# Mutations in an antibody Fv against methylmalonyl-CoA epimerase

The target is a bacterial methylmalonyl-CoA epimerase: MLKKIDHIGIAVRDLDAAVQKYSALFRKPADHLEEIAAQKVSVAMFRAGESSVELLQGTADDSPISRFVEKNGEGIHHICYAVADLNAALAAAEEAGMSPIPQENDRGAGGYRIAFLHPKTTGGVLIELVEK

The starting Fv, with each chain numbered sequentially: VH: EVQLQESGPSLVKPSQTLSLTCSVTGDSVTSRNWSWIRKFPGNKLEYMGYIDPDGDTFYHPSLKSRISITRDTSKNQHYLQLSSVTTEDTATYYCANLARGYWGEGTLVTVSA VL: DIVLTQSPATLSVTPGDSVSLSCRASQSITYFLHWYQQKSHESPRLLIKYVDSLSSGIPSRFSGSGSGTDFTLSINSVETEDFGMYFCQQHYDKLLTFGGGTKLEIK

Structure prediction before any mutation:
Amino acid sequence: MLKKIDHIGIAVRDLDAAVQKYSALFRKPADHLEEIAAQKVSVAMFRAGESSVELLQGTADDSPISRFVEKNGEGIHHICYAVADLNAALAAAEEAGMSPIPQENDRGAGGYRIAFLHPKTTGGVLIELVEK
Amino acid sequence: EVQLQESGPSLVKPSQTLSLTCSVTGDSVTSRNWSWIRKFPGNKLEYMGYIDPDGDTFYHPSLKSRISITRDTSKNQHYLQLSSVTTEDTATYYCANLARGYWGEGTLVTVSA
Amino acid sequence: DIVLTQSPATLSVTPGDSVSLSCRASQSITYFLHWYQQKSHESPRLLIKYVDSLSSGIPSRFSGSGSGTDFTLSINSVETEDFGMYFCQQHYDKLLTFGGGTKLEIK
């Protein structure tokens, strides 16, 4: 059962420019900024109620975010939903025709268990599920 | 209720092509991945492959040169063809949708001269 | 190929006993492990998906646990209808594989 939208990831070409626009829209500075060198991305987070907007810029040409922007342009990269029971959510997703993507690491930020659903089977959206 | 039913010959001679039909009722042959699995004597299960909603297929690498999975959307059926069979292909053959846990009743195919 | 090794091959019990069946994967499959039951002259029946998610209509005496490479199916207080074959199956790779099975039989 989906509990909430945890965050929406938005791929951008220029994180500083995007942060300026989103700071104006939200009328506040980003709540968190971080460079994650291992994943070759820079991240800015804006909390909006129980959900967050996650702005992402690739820091290298081979970053997953840089490849996404090259192929698709800037835009929504993924939507992450919080679920109470990841294993049950995966079973329900498969029943609905959505395909989980195997990952070597099933842990995300904060050590929470995560999974991804393939965009070919979700109507074009990379879906992340986080167990909270 | 979704029902799957295998049909085809129960005896096939070596070197011939084994051809089986899976009839689907209660669901669409184009809405899900539809798989073929076989169970050998001795209770060993082997995944053979699937056909997806777009009509694209995946096959077990050891079978890739001999296997074909196709479908007919107007009859709501999908099909297994396995060419150049040997006695080692003797098994009970099932069609299935593994995501939802739906299996046909299975059909025993014996390959014998 | 990802190899699933089930143990024991045969487990003889009296109705009312509680049992555990083991499935070990040749590499980590995280949580992409499912369990099936197959009774004589029947098709496989899905019991559990993704380690511990019971399928609809499966009695609560069945449960699953594990992660990575080491997985367990438990049956609390075996009933006469539970005798048969049990298979684990991985969905981590596109080439799905099954374990060799554990036969649960009456002592």

All structures and binding effects described here are computed, not measured.

## Light H91N/Y92S

With light H91N/Y92S, predicted affinity stays about level with that of the starting design, which remains the reference (the best design so far). Light Y92 rests against target P102 and Q103, whereas serine only grazes P102. Position 91 makes marginal contact before and after. Elsewhere, light D52 gains packing against target N87 and light Y31 loses it against L86, so gains and losses may cancel.

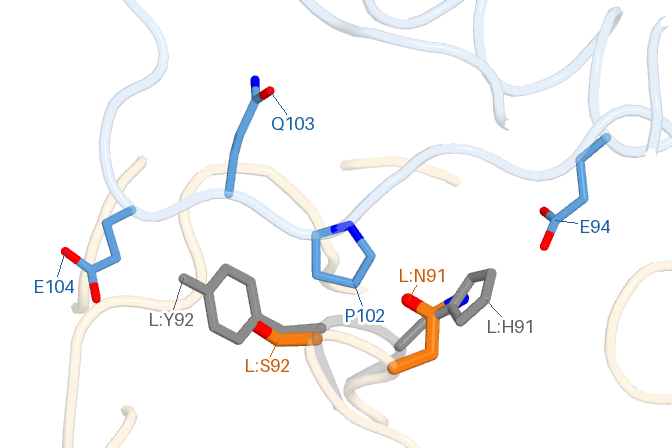
Light H91N/Y92S beside target E94 and P102 to E104, with old side chains in gray, new ones in orange and target residues in blue. Throughout, dashed lines are the polar contacts of just the one model drawn; the discussion ignores those that don't recur across predictions.

## Light F32I/Y50L/Y92W

One would expect the light F32I/Y50L/Y92W variant to bind far more weakly than the reference. In the reference, light F32 lies against target P100 and P102, while light Y50 covers helix residues N87, L90, A91 and E94 and hydrogen-bonds to E94. The variant cannot be placed reliably. Branched side chains may be poor substitutes for these flat rings, though the bulkier tryptophan could also contribute.

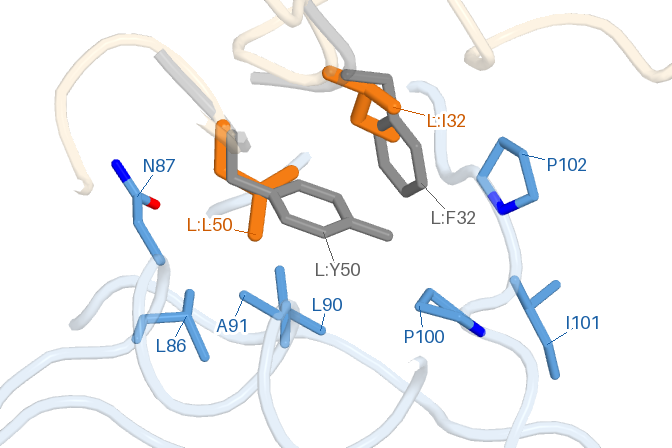
Light F32I/Y50L overlaid on the reference pose, near target N87, L90, A91, P100 and P102.

## Light K49N/Y50D

When you put light K49N/Y50D into the binder, predicted affinity falls steeply. Both original residues hold target E94, the framework lysine through a salt bridge and the tyrosine through a hydrogen bond. The new binding geometry is uncertain, but removing a positive charge and adding a negative one beside a glutamate is likely to be unfavorable.

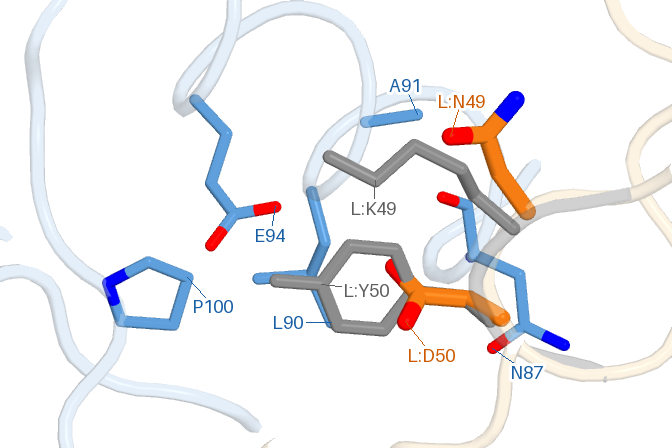
Light K49N/Y50D overlaid on the reference pose, near target N87, L90, A91 and E94.

## Heavy D56I and light Y31S

After heavy D56I and light Y31S, the binder is predicted to gain affinity, and this variant becomes the reference. Light Y31 packs against target L86, L90 and D106 and hydrogen-bonds to the I114 backbone. Serine trades these contacts for a hydrogen bond to target R113, while light T30 and D52 gain packing against target D106 and N87, respectively. The smaller side chain may let its neighbors settle closer. Heavy position 56 has no lasting contact in either form, but losing its charge could also matter.

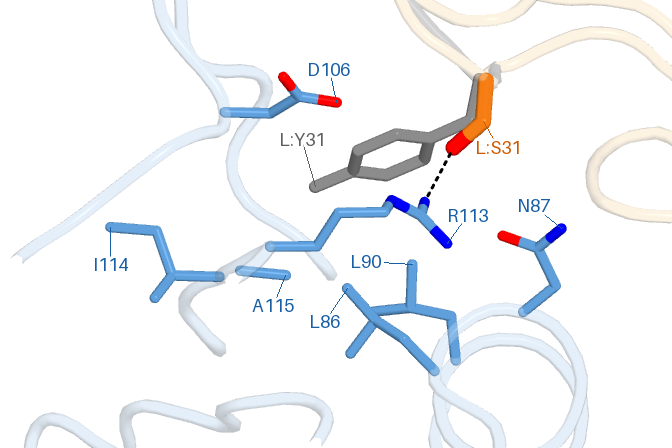
Light Y31S among target L86, L90, D106, R113 and I114.

## Light F32M/Y50I

With light F32M/Y50I, modelled affinity drops far below the reference, and no dependable complex emerges. The rings that meet the target's prolines and helix are again replaced. Methionine and isoleucine are both hydrophobic, which suggests that hydrophobicity alone is not enough at one or both sites.

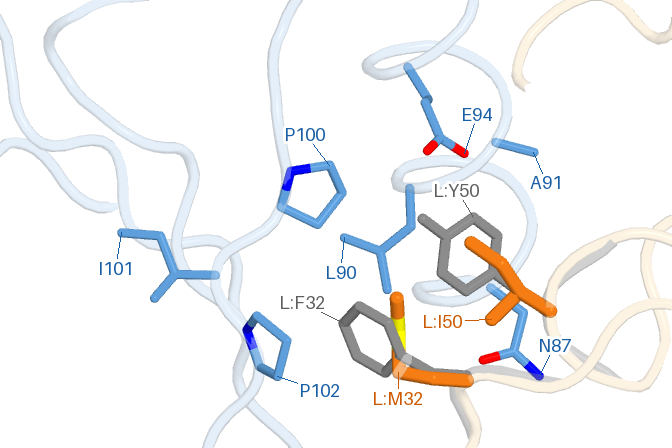
Light F32M/Y50I overlaid on the reference pose, near target L90, E94, P100 and P102.

## Light T30R/Y92I

One would expect light T30R/Y92I to weaken binding greatly. In the reference, light T30 sits against target D106, and light Y92 packs against target P102 and Q103 while hydrogen-bonding to the Q103 backbone. Arginine might seem suited to the nearby aspartate, but the variant's placement is too uncertain to show any pairing. Its bulk, the lost ring or both may be responsible.

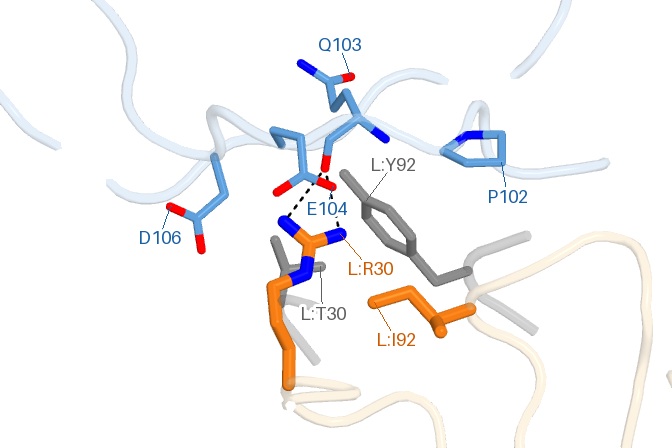
Light T30R/Y92I beside target P102, Q103, E104 and D106.

## Heavy R100K and light S53A/Y92F

When you put heavy R100K and light S53A/Y92F into the binder, computed affinity rises, and all three mutations join the reference. Light F92 gives up the hydrogen bond to target Q103 but extends its packing from P102 and Q103 to E104, so the hydroxyl appears dispensable. Heavy K100 still lies against target E95, without arginine's hydrogen bond to that backbone. Light position 53 only skims the helix either way. No single mutation can be credited with the gain.

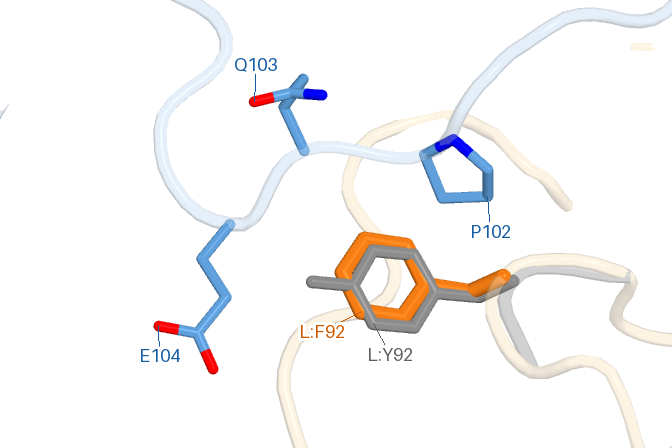
Light Y92F beside target P102, Q103 and E104.

## Light Y50F/D52Q

After light Y50F/D52Q, the binder is expected to show a large loss in affinity relative to the reference. Light F50 keeps the helix packing and the backbone hydrogen bond to target N87, but has no hydroxyl to offer E94. Light Q52 removes a negative charge near target D85, yet merely packs against N87 where aspartate forms a hydrogen bond. Since the ring's packing survives, the lost hydrogen bonds are the likeliest cause.

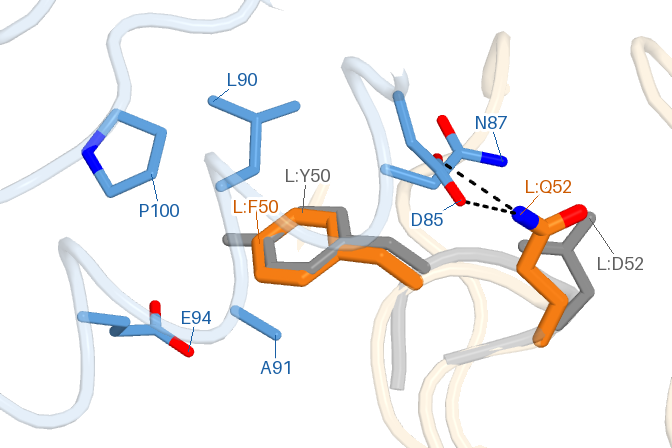
Light Y50F/D52Q beside target D85, N87, L90, A91 and E94.

## Light S31Q/K49Y

With light S31Q/K49Y, predicted affinity falls sharply, and the Fv has no well-defined position on the target. Tyrosine cannot reproduce the salt bridge from light K49 to target E94. Glutamine may also be too long to preserve the hydrogen bond from light S31 to target R113.

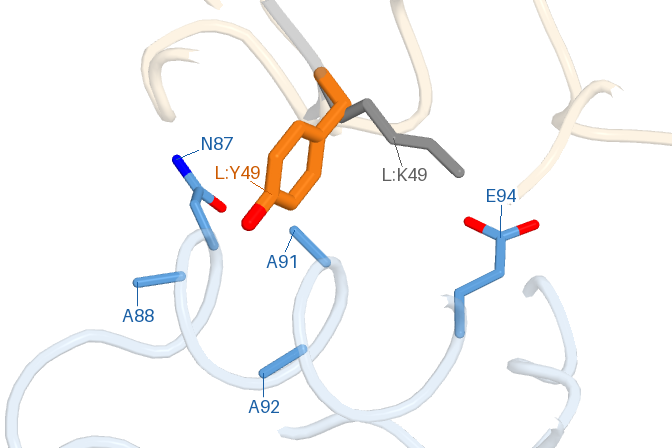
Light K49Y overlaid on the reference pose, near target N87, A91 and E94.

## Light T30I/Y50L/F92Y

One would expect the light T30I/Y50L/F92Y variant to bind much more weakly than the reference. Its contacts cannot be assigned with confidence. Tyrosine at light 92 is tolerated in earlier references, so suspicion falls more on Y50L, which removes both the ring and the hydroxyl facing target E94. Placing nonpolar isoleucine beside target D106 may add to the cost.

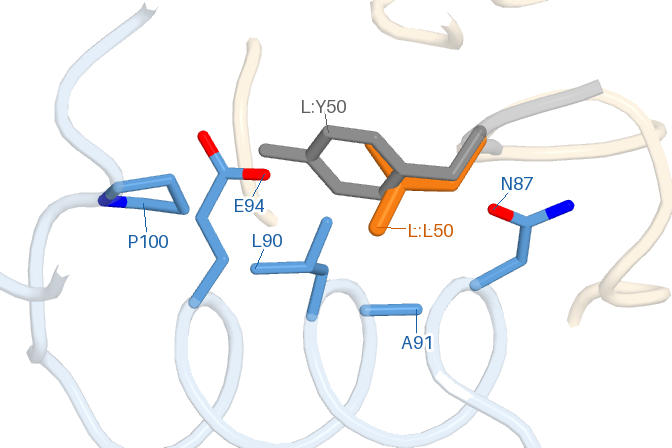
Light Y50L overlaid on the reference pose, near target N87, L90, A91 and E94.

## Heavy R32N and light D52S

When you put heavy R32N and light D52S into the binder, predicted affinity roughly holds, and the reference is unchanged. Heavy position 32 only brushes the target near G97 in either form. Light S52 keeps the hydrogen bond to target N87 and sheds the charge near D85. That bond may therefore matter more here than the charge does.

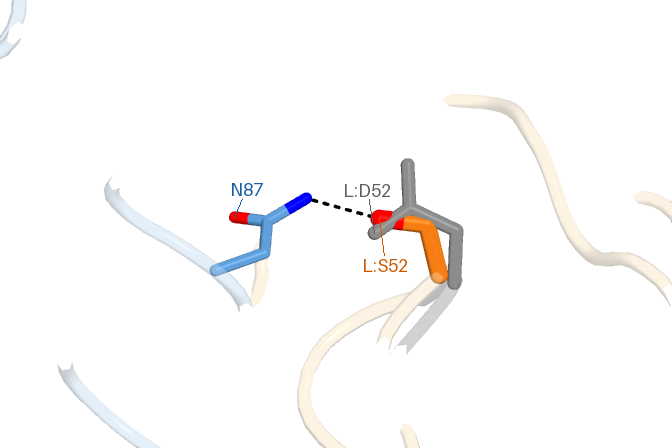
Light D52S beside target N87.

## Light K49Y/V51Q

After light K49Y/V51Q, the binder shows a heavy loss in modelled affinity, with no trustworthy binding arrangement. Light V51 hardly reaches target N87 in the reference, so losing the salt bridge from light K49 to target E94 is the more plausible cause. Glutamine could nevertheless disturb its own loop.

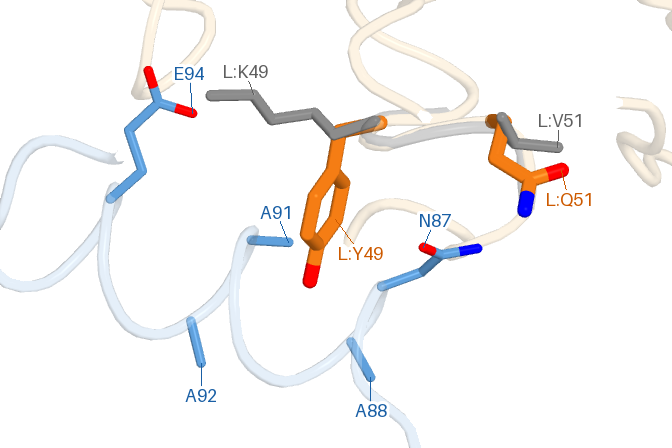
Light K49Y/V51Q overlaid on the reference pose, near target N87, A91 and E94.

## Light T30K/K49H/A53N

With light T30K/K49H/A53N, computed affinity falls far below the reference, and the new contacts are unresolved. Histidine is shorter than lysine and mostly neutral, so it probably cannot sustain the salt bridge to target E94. The larger residues at light 30, beside target D106, and light 53, beside the helix, might also crowd the interface.

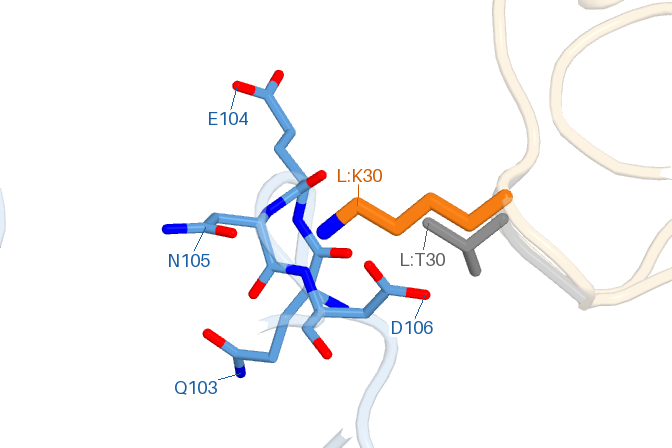
Light T30K overlaid on the reference pose, near target Q103 to D106.

## Heavy D54E and light H91S

One would expect the variant with heavy D54E and light H91S to bind more tightly, and it becomes the reference. Heavy D54 forms a salt bridge with target K120, which the longer glutamate scarcely touches. Light S91 stays at the fringe near target P102, and heavy R32 gains a hydrogen bond to the target's E95 backbone. That bond may help, but the contacts at the mutated sites do not explain the gain.

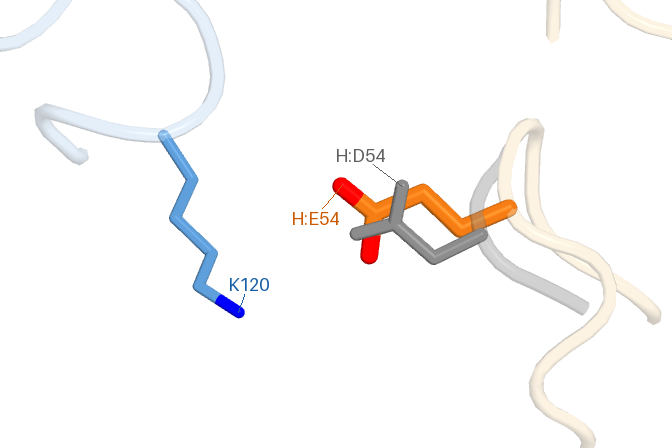
Heavy D54E beside target K120.

## Heavy D54E/D56I/R100K and light Y31S/S53A/H91S/Y92F

These accumulated mutations give the best design overall. It has a confidently modelled interface and is predicted to bind far better than the starting Fv.

Its sequence: VH: EVQLQESGPSLVKPSQTLSLTCSVTGDSVTSRNWSWIRKFPGNKLEYMGYIDPEGITFYHPSLKSRISITRDTSKNQHYLQLSSVTTEDTATYYCANLAKGYWGEGTLVTVSA VL: DIVLTQSPATLSVTPGDSVSLSCRASQSITSFLHWYQQKSHESPRLLIKYVDALSSGIPSRFSGSGSGTDFTLSINSVETEDFGMYFCQQSFDKLLTFGGGTKLEIK

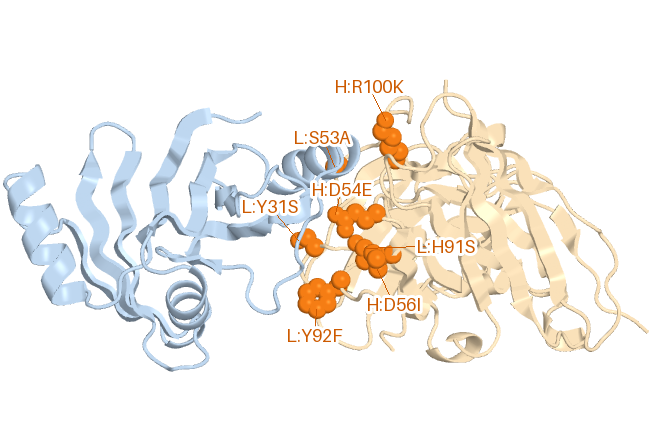
The whole complex, with the target in pale blue, the binder in pale orange and side chains that differ from the start as orange spheres.

## What the target wants from a binder

The predictions favor an interface centered on target E94 and its helix, with a lysine at light 49 for the salt bridge and a tyrosine at light 50 for packing and hydrogen bonding. Heavy A99, K100 and R32 support this patch at target E94 and E95. Light 52 appears to need a short polar side chain, such as aspartate or serine, that hydrogen-bonds to target N87.

Along the target's P100 to E104 loop, the predictions favor phenylalanines at light 32 and 92, although serine at 92 is tolerated alongside light H91N. Small polar residues at light 30 and 31 appear to suit target D106 and R113. A salt bridge from heavy 54 to target K120 seems dispensable.

Above all, the predictions argue against replacing light K49 or Y50, and they also disfavor larger side chains at light 30 and nonaromatic ones at light 32. Every variant with such a change fares far worse, but each carries other mutations too, so the cost at any one position remains an inference.